The target is a PqqD family chaperone of lasso peptide biosynthesis from Amycolatopsis anabasis.

Target sequence: MSPHLRPDIATTHTEHGTVLLDGRTGRYYQLNPTGTRILHALESGHTPAQIATQLADLHHLDPDRARRDVDAITTRLHTANLLEDP

Starting nanobody, numbered sequentially along the chain: QVQLVESGGGSVQAGGSLRLSCAASGSTSSIHGMAWFRQAPGKGREGVAVIGLGITYADAVKGRFTISQDNAKNTLYLQMNSLKPEDTAMYYCAALTRLLAFIPLFDPGEYNYWGQGTQVTVSS

Here is the predicted structure of the unmutated complex.
Amino acid sequence: MSPHLRPDIATTHTEHGTVLLDGRTGRYYQLNPTGTRILHALESGHTPAQIATQLADLHHLDPDRARRDVDAITTRLHTANLLEDP
Amino acid sequence: QVQLVESGGGSVQAGGSLRLSCAASGSTSSIHGMAWFRQAPGKGREGVAVIGLGITYADAVKGRFTISQDNAKNTLYLQMNSLKPEDTAMYYCAALTRLLAFIPLFDPGEYNYWGQGTQVTVSS
């Protein structure tokens, strides 16, 4: 019941984050460590609001800034058609 | 407030090599990624290689082209080996100055600064 990367998205985990290759389009995308954490949390069924709270607590961030960052990543993943919604 | 100037373009025979350079100046500490794009006549601008958190190449150039930076990170290079007529294009240096958690690596719209380009012509 949570969003997932499409199965034909190849992932490579690096020390600097995650590189995604869309096997359908041949396009490459880069997530930094924060973006990678957000993606994993979305796949685990957390809402953007829950993820923002977790990031703000963990990193002592402004909650409004954390929410904007989470929303921006979620929007860009959807716009790029990288996610498969339940 | 970043300026990018490409050099090193020219004409070569198929199978030859060229090395492109891109000198960055101005507020270079704000640069978070650099890339080479190319545009053939009548076509859209396409990505060639990116240095961001890591290095990524377009499939068409893998194994033939190498992107690199010097230690000061003010100069970007593209070593182009085994050149083909299909590589003929205007080559552009581009810089990304926004720190983004998610980047479509070969989307020209993501890059804030561009050079004027250097022509590469590969004859058969």

All structures and outcomes here are computed rather than measured, and each change in binding reflects how a structure prediction rates that variant's interface.

## Aspartate at 102

The first variant puts aspartate in place of Phe102 in the binder's CDR3. The phenylalanine rests against target Tyr29, Leu31, Arg76, Leu77 and Leu82, and makes a backbone hydrogen bond to Arg76. Carrying aspartate, the binder is predicted to attach less firmly, so the starting design remains the incumbent, the best so far. No reliable pose emerges, but a small charged group probably sits badly among these largely nonpolar neighbours.

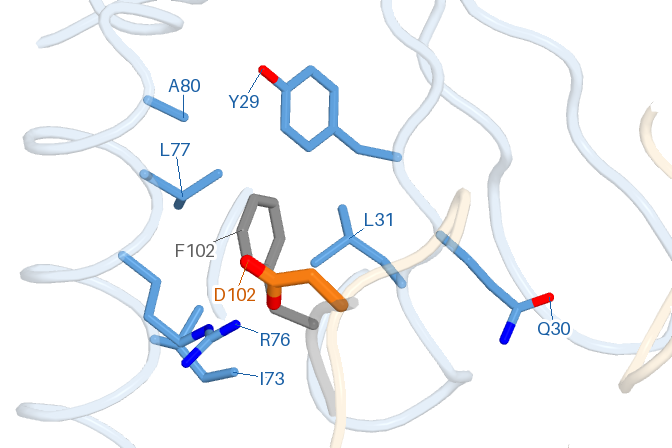
Aspartate (orange) in place of Phe102 (gray), laid onto the earlier pose, with target residues including Tyr29, Leu31, Arg76 and Leu77 in blue. Here and below, any dashes link polar atoms that lie close in one sampled model; the text goes by what most predictions agree on, which may be fewer bonds.

## Valine at 100, lysine at 105

Next come valine in place of Leu100 and lysine in place of Leu105, both in CDR3. Leu100 only grazes target Asn32, whereas Leu105 pairs its backbone with target Tyr28 and lies along the strand from Tyr28 to Gln30. Swapped into the incumbent, the pair impairs predicted binding. The binder cannot be placed with confidence. Charge at the better-engaged position 105 is the likelier cause, though the substitutions are not separated.

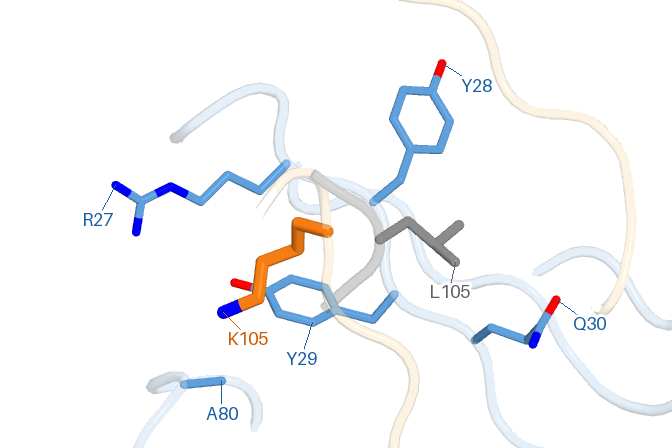
Lysine in place of Leu105, laid onto the earlier pose beside target Tyr28, Tyr29 and Gln30.

## Methionine at 102

Methionine goes in place of Phe102, whose ring bridges the target strand bearing Tyr29 and the helix bearing Arg76 and Leu77. Adding it is expected to weaken binding. The model settles on no dependable pose. Methionine is nonpolar too, which suggests that the site also needs the ring's flat shape or rigidity.

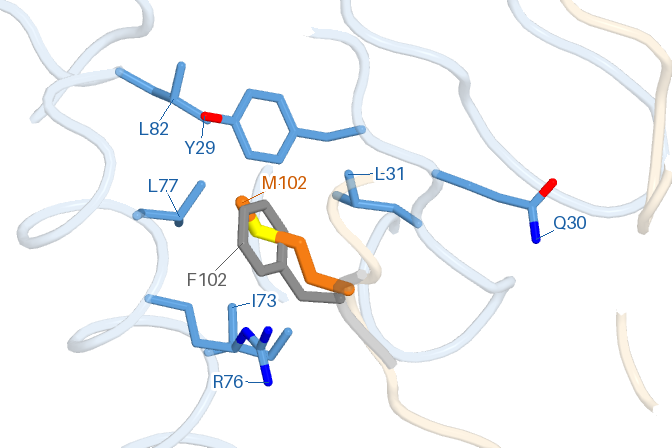
Methionine in place of Phe102, near target Tyr29, Leu31, Leu77 and Leu82.

## Asparagine at 53, lysine at 110

This variant has asparagine in place of Leu53 and lysine in place of Glu110. Leu53, in CDR2, touches target His16, Gln30 and Asn32, with a backbone hydrogen bond to Gln30. Glu110, in CDR3, forms a salt bridge with target Arg76. According to the prediction, the pair makes the binder worse at holding the target. The new geometry is uncertain, and either lost nonpolar packing or a reversed charge facing the arginine could be responsible.

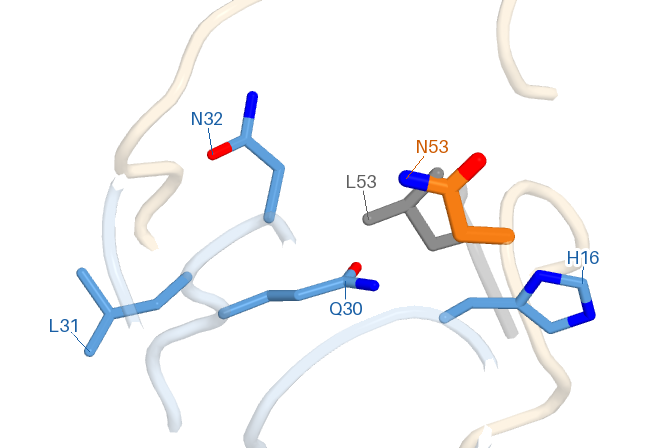
Asparagine in place of Leu53, near target His16, Gln30 and Asn32.

## Glutamine at 100, threonine at 102

Here we have glutamine in place of Leu100, which just brushes target Asn32, and threonine in place of Phe102, which sits between the target's strand and helix. With both, the binder is predicted to attach less firmly. There is no trustworthy pose to inspect. Given the single substitutions at 102, I suspect the missing ring, though glutamine may contribute.

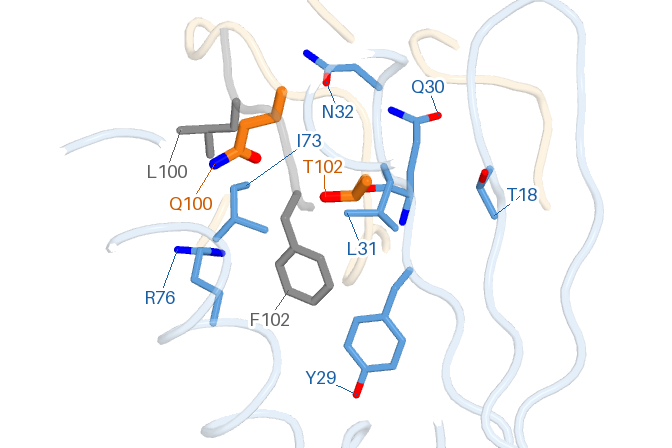
Threonine in place of Phe102 and glutamine in place of Leu100, laid onto the earlier pose near target Tyr29, Leu31, Asn32 and Arg76.

## Threonine at 102, tyrosine at 110

Threonine in place of Phe102 now comes with tyrosine in place of Glu110. Both original residues engage target Arg76, one by packing and a backbone hydrogen bond, the other by charge. Introduced into the incumbent, these substitutions impair computed binding. The arrangement of the complex is unresolved. Removing ring and carboxylate together plausibly loosens the hold on the target helix, but their shares cannot be assigned.

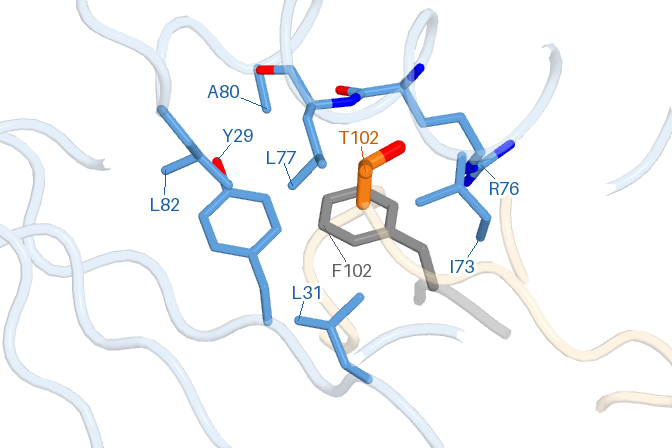
Threonine in place of Phe102, laid onto the earlier pose among target Tyr29, Arg76, Leu77 and Leu82.

## Proline at 101

Proline goes in place of Ala101, a CDR3 residue that touches target Ile73 and shares a main-chain hydrogen bond with target Asn32. Adding it should leave predicted binding about the same, and the incumbent keeps alanine. Proline preserves both contacts, so the bond presumably uses its carbonyl, since it has no amide hydrogen. Elsewhere, the hydrogen bonds from binder Leu53 to target Gln30 and from framework Lys62 to target Tyr28 disappear without evident net cost.

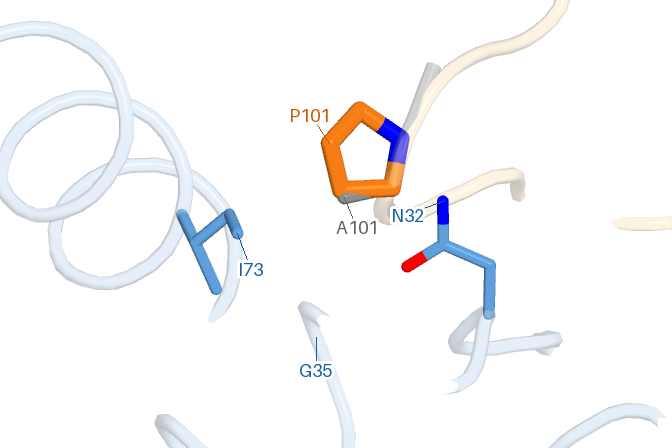
Proline in place of Ala101, near target Asn32, Gly35 and Ile73.

## Isoleucine at 102

This variant puts isoleucine in place of Phe102, against target Tyr29, Arg76 and the surrounding leucines. By the prediction, the binder becomes worse at holding the target. No convincing pose results. As with methionine, hydrophobicity seems insufficient: a shorter, branched chain probably cannot cover the surface that the ring does.

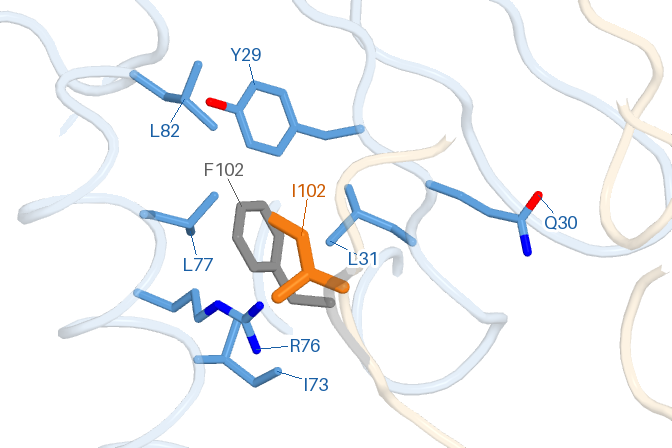
Isoleucine in place of Phe102, near target Tyr29, Leu31, Leu77 and Leu82.

## Asparagine at 99, valine at 103

CDR3 receives asparagine in place of Leu99 and valine in place of Ile103. Leu99 has no consistent contact with the target, while Ile103 pairs its backbone with target Gln30. Carrying both, the binder is predicted to attach far more firmly, and this variant becomes the incumbent.

Asn99 hydrogen-bonds to target Asn32, and the neighbouring binder Leu100 gains a backbone hydrogen bond to the same residue. Val103 keeps the pairing with Gln30. An amide can both donate and accept hydrogen bonds, making it a natural partner for another asparagine. That is an appealing explanation, but the smaller valine may also help the loop settle, and neither substitution is tested alone.

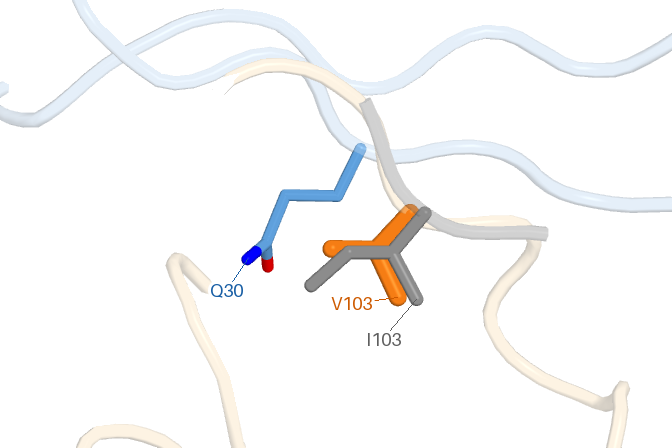
Valine in place of Ile103, beside target Gln30.

## Tyrosine at 99, tryptophan at 102

Tyrosine goes in place of Asn99, the partner of target Asn32, and tryptophan in place of Phe102, which still spans target strand and helix. Swapped into the new incumbent, they severely impair predicted binding. The model offers no credible placement. Tyrosine may forfeit the amide's hydrogen bond, tryptophan may be too large for the phenylalanine site, or both.

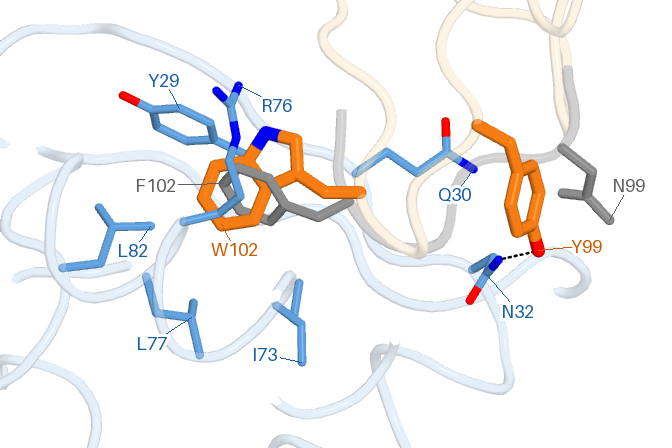
Tryptophan in place of Phe102 and tyrosine in place of Asn99, near target Tyr29, Asn32, Arg76 and Leu77.

## Serine at 105

Here serine stands in place of Leu105, which covers target Tyr28, Tyr29 and Gln30. Adding it is expected to make binding much weaker. The pose is too uncertain to give contacts. Serine could in principle keep the backbone pairing with Tyr28, so the loss probably reflects the leucine's missing nonpolar bulk.

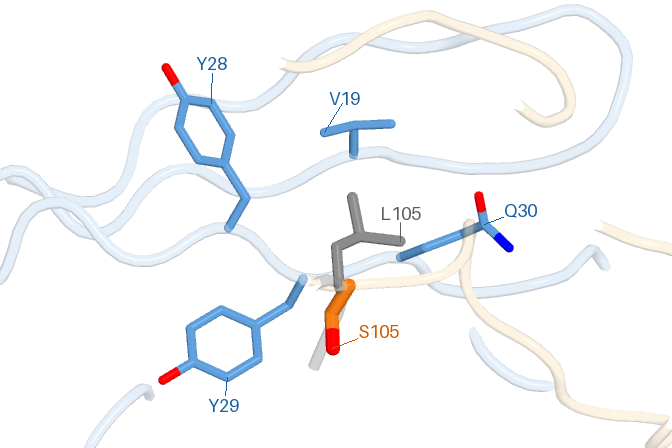
Serine in place of Leu105, laid onto the earlier pose near target Val19, Tyr28, Tyr29 and Gln30.

## Isoleucine at 105

Isoleucine goes in place of Leu105, along that same target strand. According to the prediction, the binder is about as good at holding the target as before, and leucine stays. Ile105 retains the backbone bond to target Tyr28 and contact with Tyr28 and Gln30. It gives up Tyr29, and binder Leu53 loses touch with target His16. Set beside serine and lysine, this suggests that nonpolar bulk matters more here than exact branching.

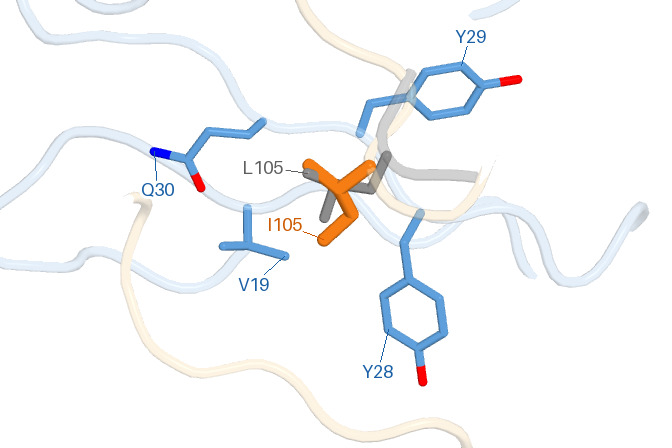
Isoleucine in place of Leu105, near target Val19, Tyr28, Tyr29 and Gln30.

## Valine at 56

In CDR2, valine goes in place of Thr56, which leans on target Tyr28. Carrying valine, the binder is predicted to attach more firmly, and the substitution joins Asn99 and Val103 in the incumbent. Val56 meets the same tyrosine, so no new contact explains the gain. The two side chains are nearly the same shape, and a methyl probably suits the aromatic ring better than a hydroxyl that must shed water.

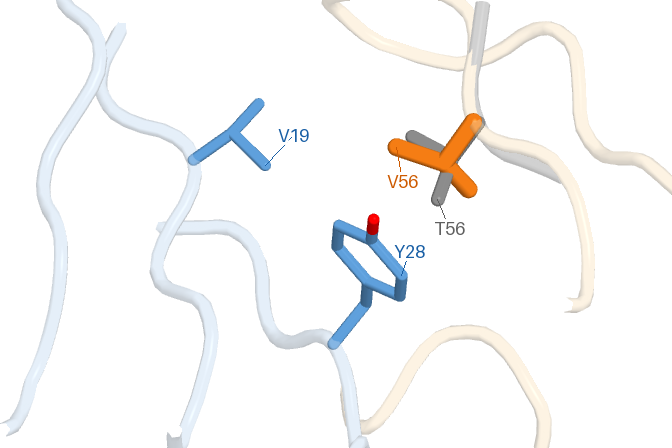
Valine in place of Thr56, near target Val19 and Tyr28.

## Arginine at 102

Arginine goes in place of Phe102, among target Tyr29, Leu31, Arg76, Leu77 and Leu82. Placed in the incumbent, it greatly impairs modelled binding.

The binder shifts. Arg102 lies against target Tyr29 and Arg27, close to the latter's positive charge, while binder Arg98 approaches target Arg76. Binder Val56 and Lys62 both lose target Tyr28, and binder Ala101 loses its backbone bond to target Asn32. That asparagine now contacts binder His32 and the backbone of Asn99, evidently without making up the difference. Lost ring packing and repulsion between arginines are the likely causes.

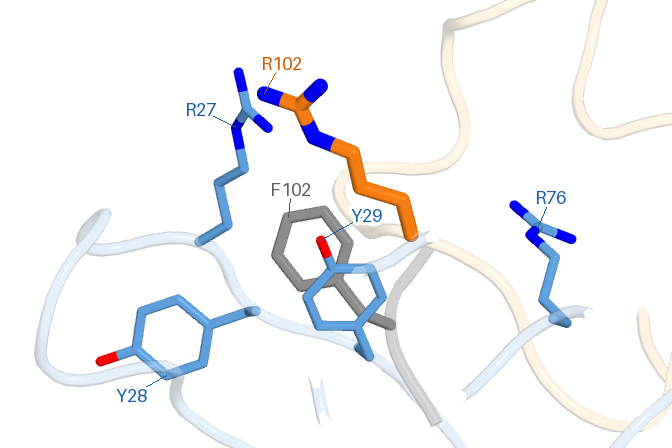
Arginine in place of Phe102, with the old binder laid onto the new pose, near target Arg27, Tyr28, Tyr29 and Arg76.

## Histidine at 103

This variant has histidine in place of Val103, which in the incumbent both touches target Gln30 and pairs with its backbone. Adding histidine should weaken binding, by the model's estimate. His103 keeps both interactions, so the contacts do not explain the loss. One possibility is that a beta-branched residue better holds the extended backbone needed for strand pairing.

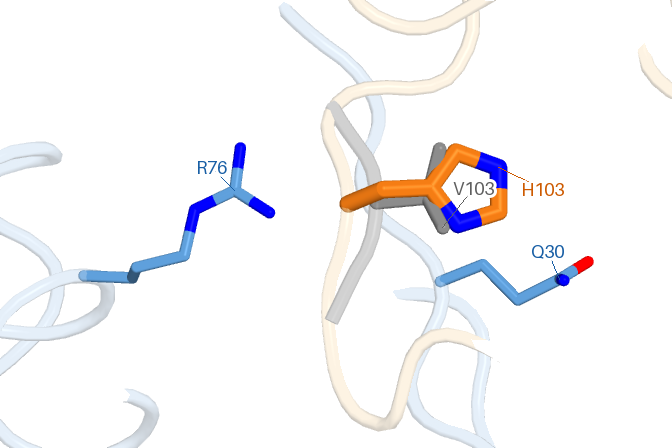
Histidine in place of Val103, near target Gln30 and Arg76.

## Leucine at 52

Leucine goes in place of Gly52, a CDR2 residue that scarcely reaches target Gln30. The prediction has the binder holding the target about equally well, so glycine is retained. Leu52 does settle against Gln30, but nonpolar contact with a polar residue may be worth little.

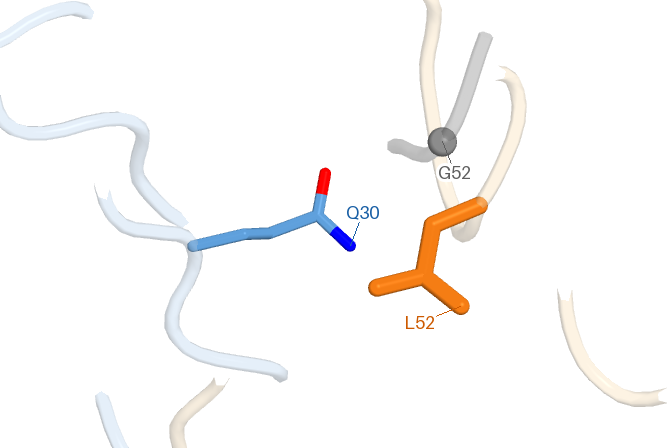
Leucine in place of Gly52, beside target Gln30.

## Lysine at 54

Lysine goes in place of Gly54, a CDR2 residue with no persistent target contact. With it, the binder is predicted to attach more firmly, and the variant becomes the incumbent.

Lys54 lies against target Thr12 and Val19. Binder Leu53 gains contact with target Gly17 and Val19, and Asn99 adds a backbone hydrogen bond to target Asn32, while Lys62 loses its bond to target Tyr28. No new salt bridge appears, so the benefit probably comes from lysine's long hydrocarbon stem and a small resettling of the loops.

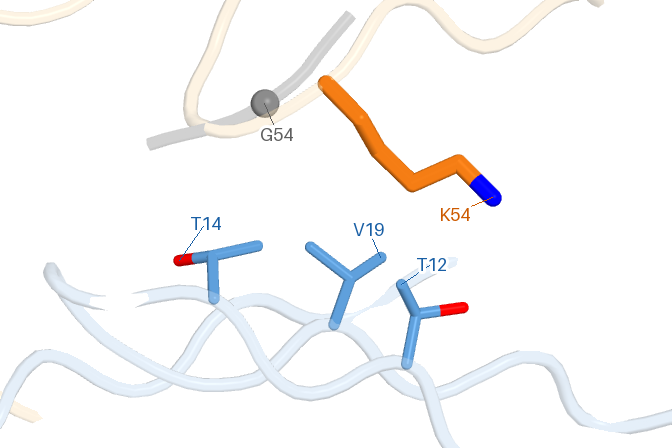
Lysine in place of Gly54, near target Thr12, Thr14 and Val19.

## What the target wants

The best design overall has lysine in place of Gly54, valine in place of Thr56, asparagine in place of Leu99 and valine in place of Ile103. It is predicted to bind far better than the start, with a confidently modelled interface.

Its sequence: QVQLVESGGGSVQAGGSLRLSCAASGSTSSIHGMAWFRQAPGKGREGVAVIGLKIVYADAVKGRFTISQDNAKNTLYLQMNSLKPEDTAMYYCAALTRNLAFVPLFDPGEYNYWGQGTQVTVSS

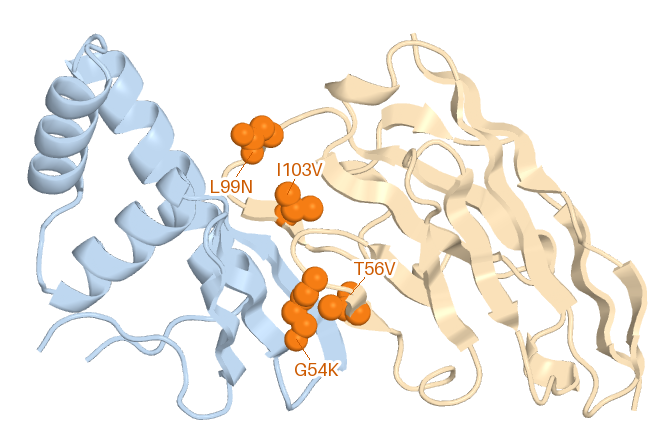
The whole final complex, with the target in pale blue, the binder in pale orange and the side chains that differ from the start as orange spheres.

The predictions favor a CDR3 that runs along the target from Tyr28 to Asn32, with the backbones of binder residues 101, 103 and 105 bonded to target Asn32, Gln30 and Tyr28 respectively. Phenylalanine at binder position 102 anchors this stretch between target strand and helix, and every variant that replaces it fares worse. Position 101 accepts alanine or proline, 103 prefers valine to histidine, and 105 wants a nonpolar side chain such as leucine or isoleucine. Asparagine at 99, facing target Asn32, is favored in combination with Val103.

Around this core, binder Pro104 and Phe106 cover target Tyr29 and Tyr28, though neither is varied. In CDR2, the predictions favor valine at 56 against target Tyr28 and lysine at 54 reaching target Thr12 and Val19, while leucine at 52 adds no evident benefit. Binder Leu53 and the salt bridge from Glu110 to target Arg76 look worth keeping, although both are tested only in paired substitutions.

The clearest things to avoid, on these predictions, are charge or a non-aromatic side chain at 102 and a small polar residue at 105. Paired substitutions also caution, less directly, against lysine at 105 or 110, tyrosine at 99 and tryptophan at 102.